# Editing a nanobody against ribosomal protein S7

A phenylalanine on a strand near the end of the target chain offered its aromatic ring to the binder, with aliphatic and polar side chains lying nearby. The target was 40S ribosomal protein S7 from Pentapetalae, possibly a single domain of it, and the binder was a 124-residue nanobody. All structures and changes in binding were predicted by a computational model, and none was measured.

Target sequence: MYTSRQKIHKDKDAEPTEFEESVAQALFDMENTNQELKSELKDLYINSALQIDVSGNRKAVVIHVPYRLRKAFRKIHVRLVRELEKKFSGKVPFELFSY

Starting nanobody: DVQLVESGGGLVHPGGSLRLSCAASGRTSSIVGMGWFRQAPGKDREFVAAILWISGNTYYADSVQGRFTISRDNDKNSVYLQMNSLKPEDTAVYYCAAITLNARGTRVERYDYWGRGTQVTVSS

Residues were numbered sequentially along each chain, without an antibody numbering scheme. At the start, the nanobody's CDR1 and CDR2 loops met that phenylalanine, target F97, while CDR3 lay against the strand containing target L50 to V54. Every edit was made to the binder, and each candidate was compared with the template, the best design up to that point.

## 1. V32L+E109L

Binder V32 in CDR1 rested on target V62 and F97, while E109 in CDR3 only grazed target Q51, I52 and D53. The modelled interaction got stronger, and this candidate became the template.

L32 kept both contacts and added target I52. L109 packed against target L50 and I52 and formed backbone hydrogen bonds with Q51 and D53. Leucine probably suited this hydrophobic patch better than a carboxylate near the acidic D53, although either edit could have supplied the gain.

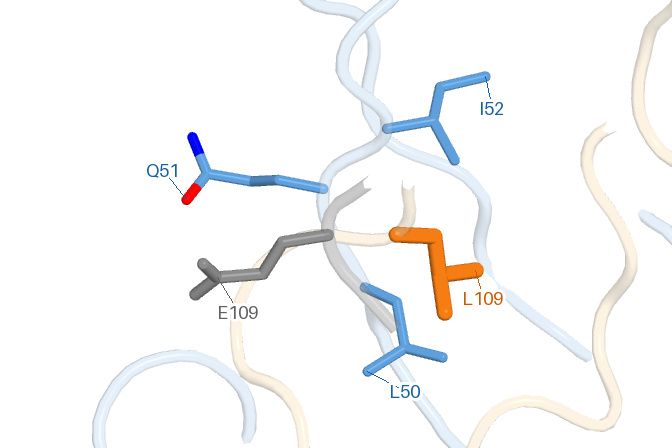
E109L beside target L50, Q51 and I52, with the old side chain gray, the new one orange and target residues blue. Here and below, any dashes link polar atoms that lie close in one sampled model; the text goes by what most predictions agree on, which may be fewer bonds.

## 2. I54N+S55H

In CDR2, I54 packed on target E95 and F97, and both it and binder S55 made backbone hydrogen bonds to E95. The serine added a further hydrogen bond to that glutamate. The candidate came out far behind in the prediction.

The model found no reliable placement for it. Asparagine may have covered the phenyl ring poorly, and histidine may have been too bulky for the serine's position.

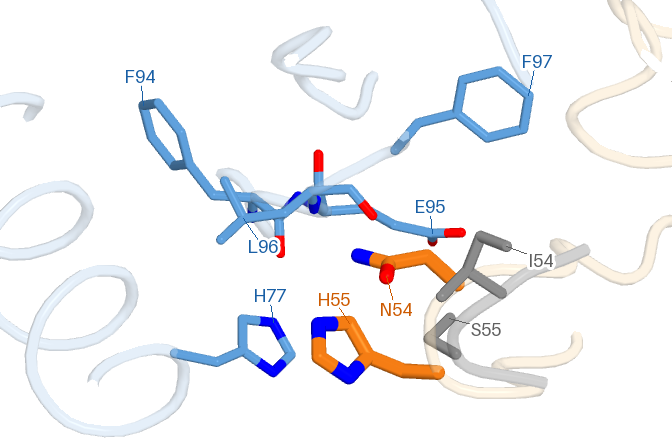
I54N+S55H near target E95, L96 and F97.

## 3. L52Q+L109S

Binder L52 in CDR2 brushed target I52, V54, A60 and E95. L109 lay on target L50 and I52, its backbone bonded to Q51 and D53. Predicted binding fell far below the template's.

No dependable pose emerged. Both edits put polar groups among largely nonpolar neighbours, plausibly making burial less favourable.

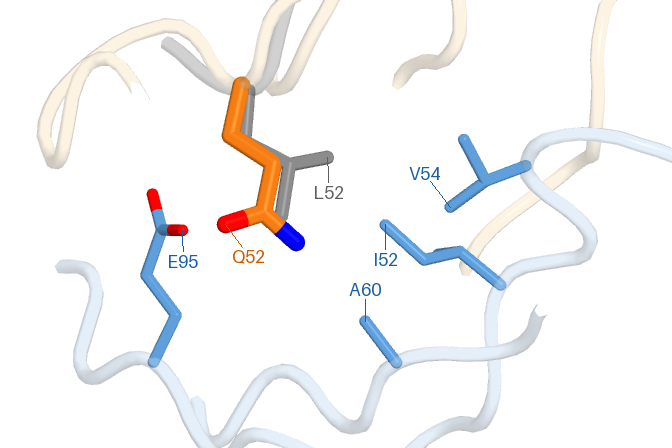
L52Q among target I52, V54, A60 and E95.

## 4. L32V+I54S

Binder L32 touched target I52, V62 and F97, and binder I54 lay against target E95 and F97. With both shortened, the modelled interaction became much weaker.

The binding orientation was left uncertain. Valine had been compatible with the starting complex, which cast more suspicion on the serine, but the pair may have acted together by withdrawing cover from F97.

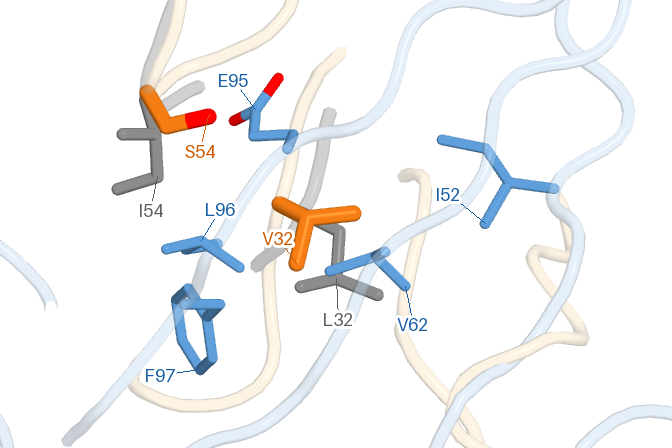
L32V+I54S with target I52, V62, E95 and F97.

## 5. S55P+L109M

Binder S55 hydrogen-bonded to target E95, while L109 combined packing on target L50 and I52 with backbone bonds to that strand. This pair scored far below the template.

The model could not settle on a complex. Proline has neither a hydroxyl nor a backbone NH, so it could have broken the link to E95. Methionine stayed hydrophobic, but its separate effect was unknown.

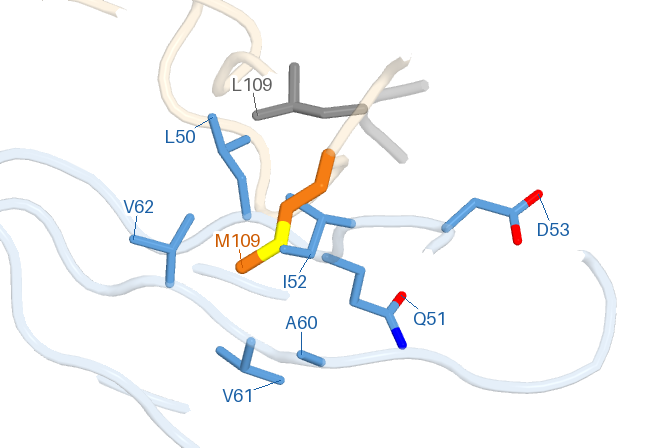
L109M alongside target L50, Q51, I52 and D53.

## 6. L52W+S55D

Binder L52 made light contact around target V54 and A60, and binder S55 was bonded to target E95. The prediction put this candidate well behind.

Its position on the target was unresolved. Aspartate would have brought a negative charge up to a glutamate, and tryptophan may have needed more room than the leucine left.

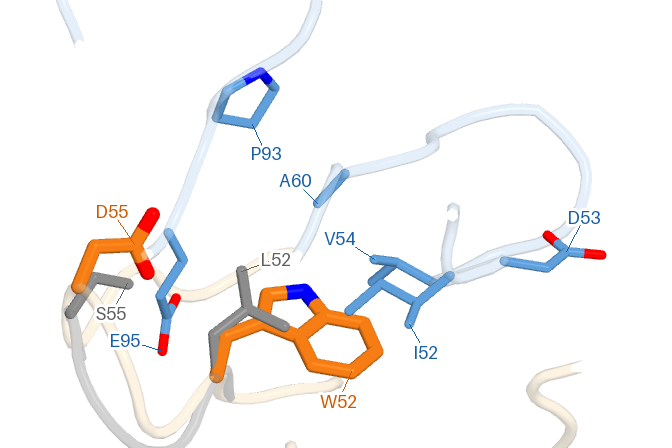
L52W+S55D near target V54, A60, P93 and E95.

## 7. I54S+S55G

These CDR2 neighbours supplied packing on target E95 and F97 and hydrogen bonds to E95. Replacing them weakened the modelled interaction sharply.

No trustworthy pose remained. Backbone bonds were still chemically possible, so lost side-chain contacts or a more flexible loop offered likelier explanations.

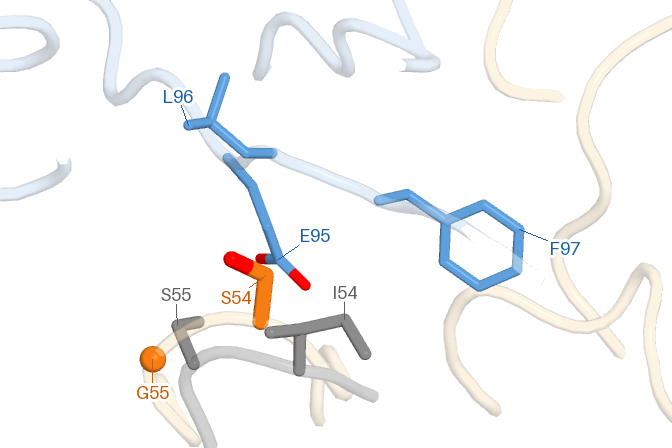
I54S+S55G next to target E95, L96 and F97.

## 8. S30G+Y59R

Binder S30 in CDR1 scarcely reached target Y99, whereas Y59 in CDR2 leaned on target V54 and R58. The candidate scored far below the template.

The model could not place it with confidence. The new arginine may have been repelled by target R58, and glycine may have loosened CDR1.

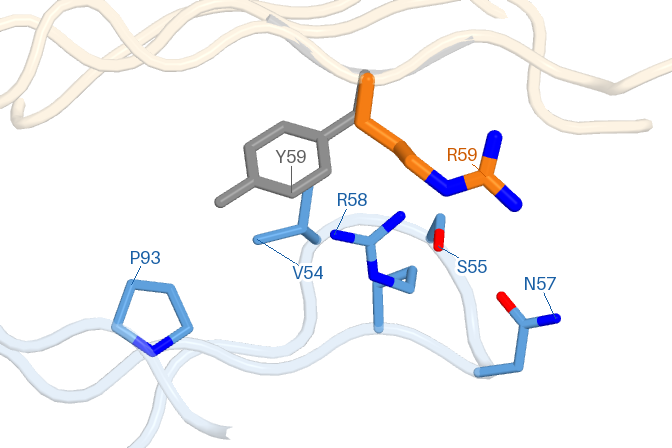
Y59R near target V54, S55, R58 and P93.

## 9. Y59G+Y111F

Both binder tyrosines packed on target V54. Y59 also touched target R58, and Y111 in CDR3 hydrogen-bonded to the V54 backbone. Computed binding was much weaker.

No clear pose was obtained. Phenylalanine kept the ring but lacked the hydroxyl that presumably made the bond, while glycine could have unsettled the binder's own backbone.

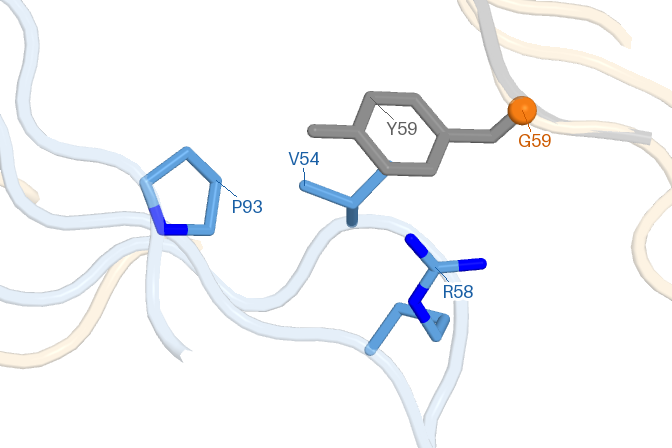
Y59G beside target V54, R58 and P93.

## 10. S29K+L32R

In CDR1, S29 skimmed target F97 and Y99, and L32 sat against target I52, V62 and F97. The candidate finished far behind in the prediction.

It had no well-defined docking position. Arginine seemed the likelier cause, since it introduced charge into a hydrophobic cluster, though the lysine was never tested alone.

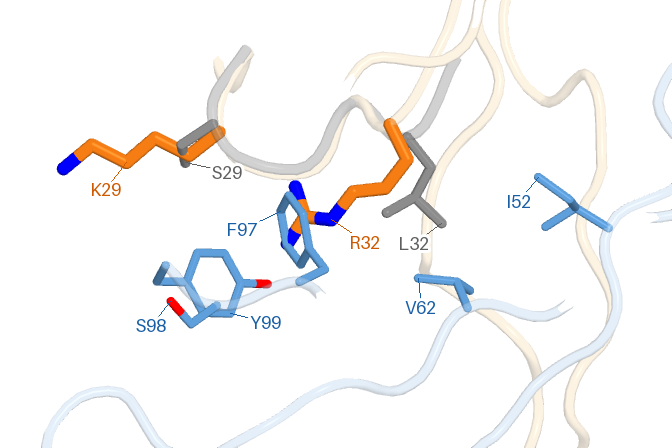
S29K+L32R with target I52, V62, F97 and Y99.

## 11. L101W+R110K

In CDR3, L101 packed on target F97 and Y99, and R110 had only a glancing contact with target D53. The candidate scored above the template and replaced it.

W101 spread across target S48, L50, V62, H64 and F97, giving up the Y99 contact, while K110 remained peripheral. The contacts suggested that the broad indole ring drove the gain by bridging neighbouring strands, although the edits were not separated.

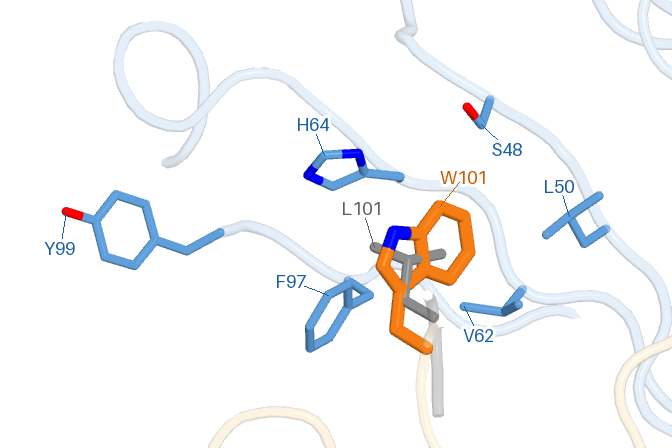
L101W against target S48, L50, V62, H64, F97 and Y99.

## 12. Y59V+R107L

Binder Y59 lay on target V54 and R58, and R107 in CDR3 shared a backbone hydrogen bond with target Q51. The modelled interaction got far weaker.

The model gave no convincing arrangement. Leucine could in principle have kept the backbone bond, and branched valine may have fitted poorly in the tyrosine's place, but the contacts did not identify the cause.

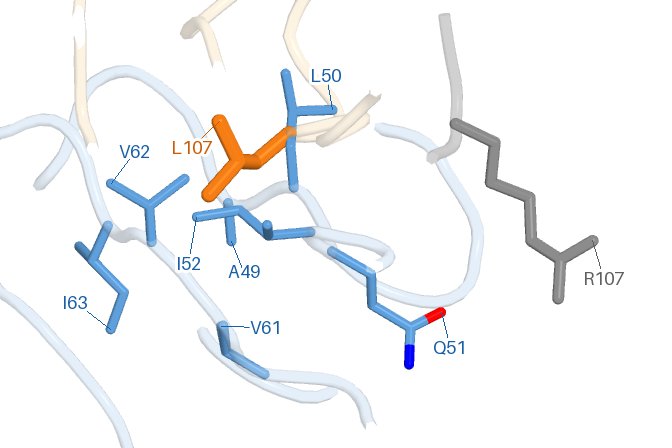
R107L near target L50, Q51 and I52.

## 13. V108L+L109S

Binder V108 packed on target Q51. L109 covered target L50 and I52 and paired through its backbone with Q51 and D53. This candidate came out behind in the prediction.

L108 shifted to target I52. S109 retained the backbone bonds and touched I52 but no longer reached L50, and binder L32 lost its I52 contact. Strand pairing therefore survived without leucine at 109, and the decline probably reflected poorer packing.

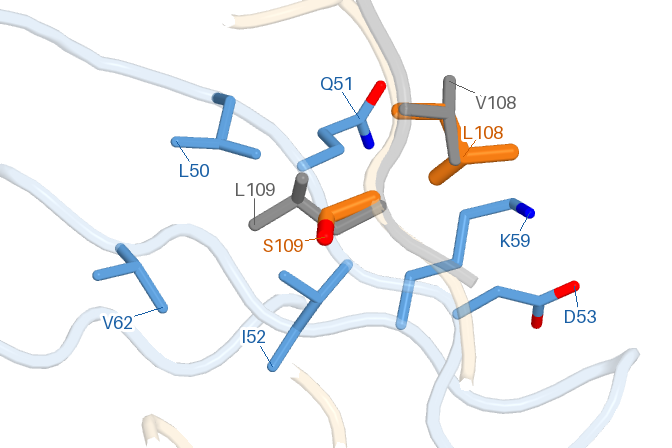
V108L+L109S along target L50, Q51, I52 and D53.

## 14. N57I+G105E

Binder N57 in CDR2 hardly touched target P93, and G105 in CDR3 had no consistent partner. The modelled interaction strengthened, making this candidate the template.

I57 packed on the proline ring, a natural partner for an aliphatic side chain. E105 packed on target L50, presumably through its methylene groups. Binder F47 gained contacts with target V54 and R58, and binder L52 with target A60, while L109 lost target I52. The benefit may thus have involved a small resettling of the whole interface.

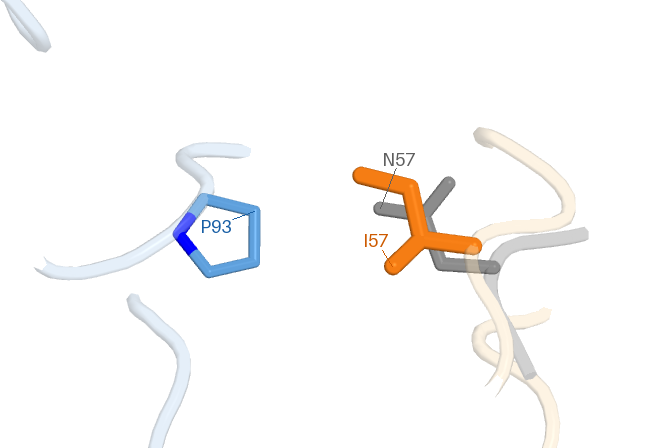
N57I beside target P93.

## 15. S30F+Y59A

Binder S30 lightly touched target F97 and Y99. Y59 packed on target V54 and R58 and hydrogen-bonded to the backbone of target K59. The candidate scored about level with the template, which was retained.

F30 packed on both target aromatics, and binder W101 gained packing and a hydrogen bond with target Y99. A59 kept only the R58 contact, which binder F47 lost. Gains and losses may have cancelled. Tyrosine at 59 was evidently dispensable here, so its absence alone was an insufficient account of the earlier setbacks.

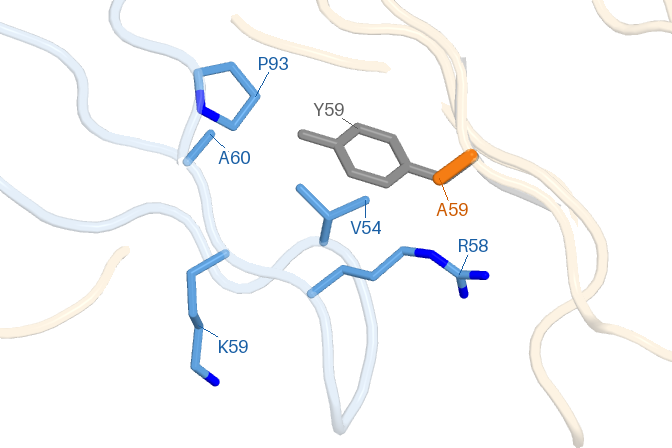
Y59A near target V54, R58 and K59.

## 16. I54V+Y111N

Binder I54 rested on target E95 and F97, while Y111 packed on target V54 and bonded to its backbone. Predicted binding dropped steeply.

The complex could not be modelled with confidence. Valine trimmed only one carbon, whereas asparagine lost the ring and probably the reach for the hydrogen bond, making it the stronger suspect.

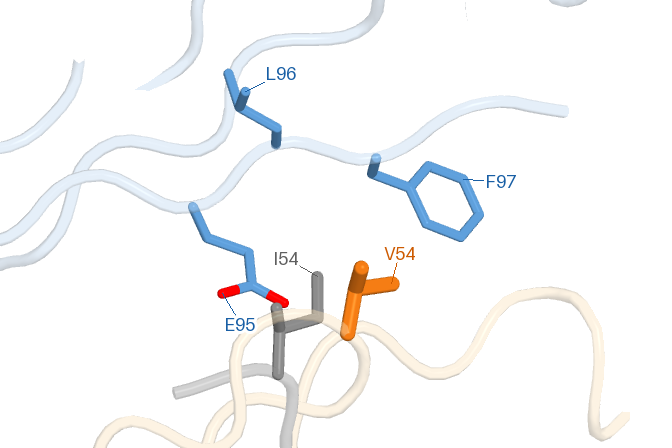
I54V near target E95, L96 and F97.

## 17. L32Y+Y111S

Binder L32 contacted target V62 and F97, and Y111 held target V54 through packing and a hydrogen bond. The prediction placed the candidate far behind.

Its pose was indeterminate. Tyrosine may have crowded a space that accepted valine and leucine, and serine was probably too short to reach V54.

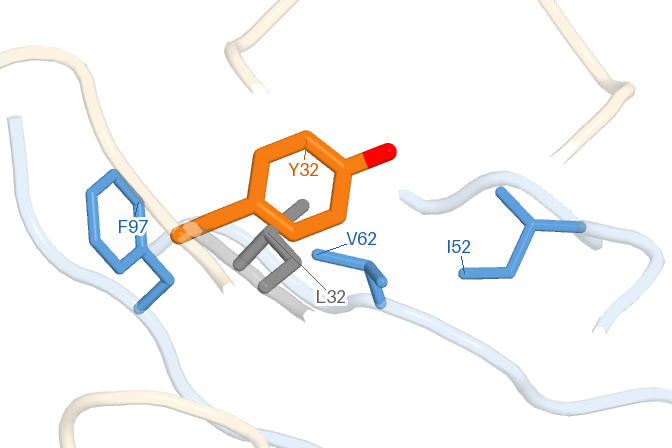
L32Y with target I52, V62 and F97.

## 18. K110S+Y111F

Binder K110 just grazed target D53, and Y111 packed on target V54 and bonded to its backbone. The modelled interaction was far weaker.

Again no credible pose was found. Because the lysine made so little contact, the missing tyrosine hydroxyl was the likelier cause, though losing a positive charge near D53 could have contributed.

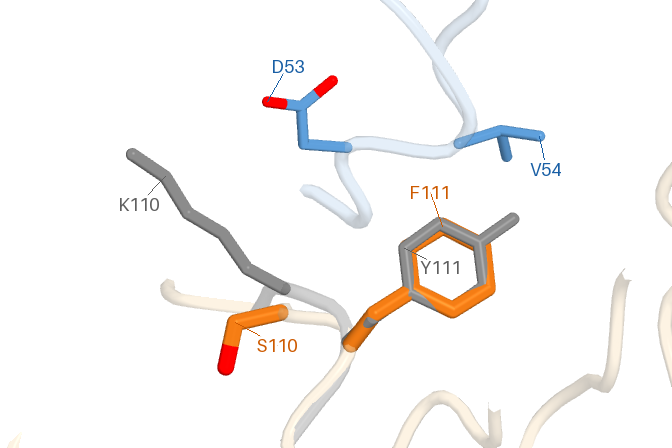
K110S+Y111F beside target D53 and V54.

## The final design and the target's preferences

The best design was candidate 14, carrying V32L+N57I+L101W+G105E+E109L+R110K. It scored far above the starting nanobody, and its interface was predicted with confidence.

Final nanobody: DVQLVESGGGLVHPGGSLRLSCAASGRTSSILGMGWFRQAPGKDREFVAAILWISGITYYADSVQGRFTISRDNDKNSVYLQMNSLKPEDTAVYYCAAITWNARETRVLKYDYWGRGTQVTVSS

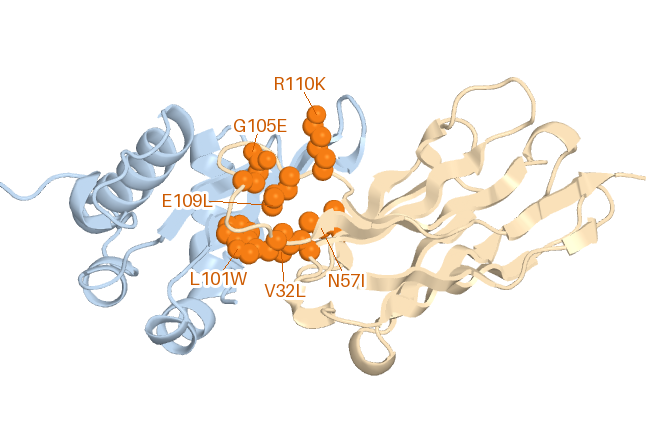
The whole final complex, with the target pale blue, the binder pale orange and side chains that differed from the start as orange spheres.

The predictions favoured hydrophobic cover over target L50, V62, F97 and P93. On the binder, this meant medium-sized aliphatic residues at 32, 52, 54, 57 and 109 and a broad aromatic at 101. Around that packing, they favoured backbone pairing of binder 107 and 109 with target Q51 and D53, a small hydrogen-bonding residue at binder 55 facing target E95, and tyrosine at binder 111 reaching the backbone of target V54. Binder 59 tolerated alanine when 30 was phenylalanine.

Since edits always came in pairs, these preferences remained inferences. The predictions argued against charge or a large ring at binder 32, polar replacements at 52, 54 or 109, and like charges facing target E95 or R58. Above all, they favoured keeping binder I54, S55 and Y111, as every candidate that altered any of them fell far behind.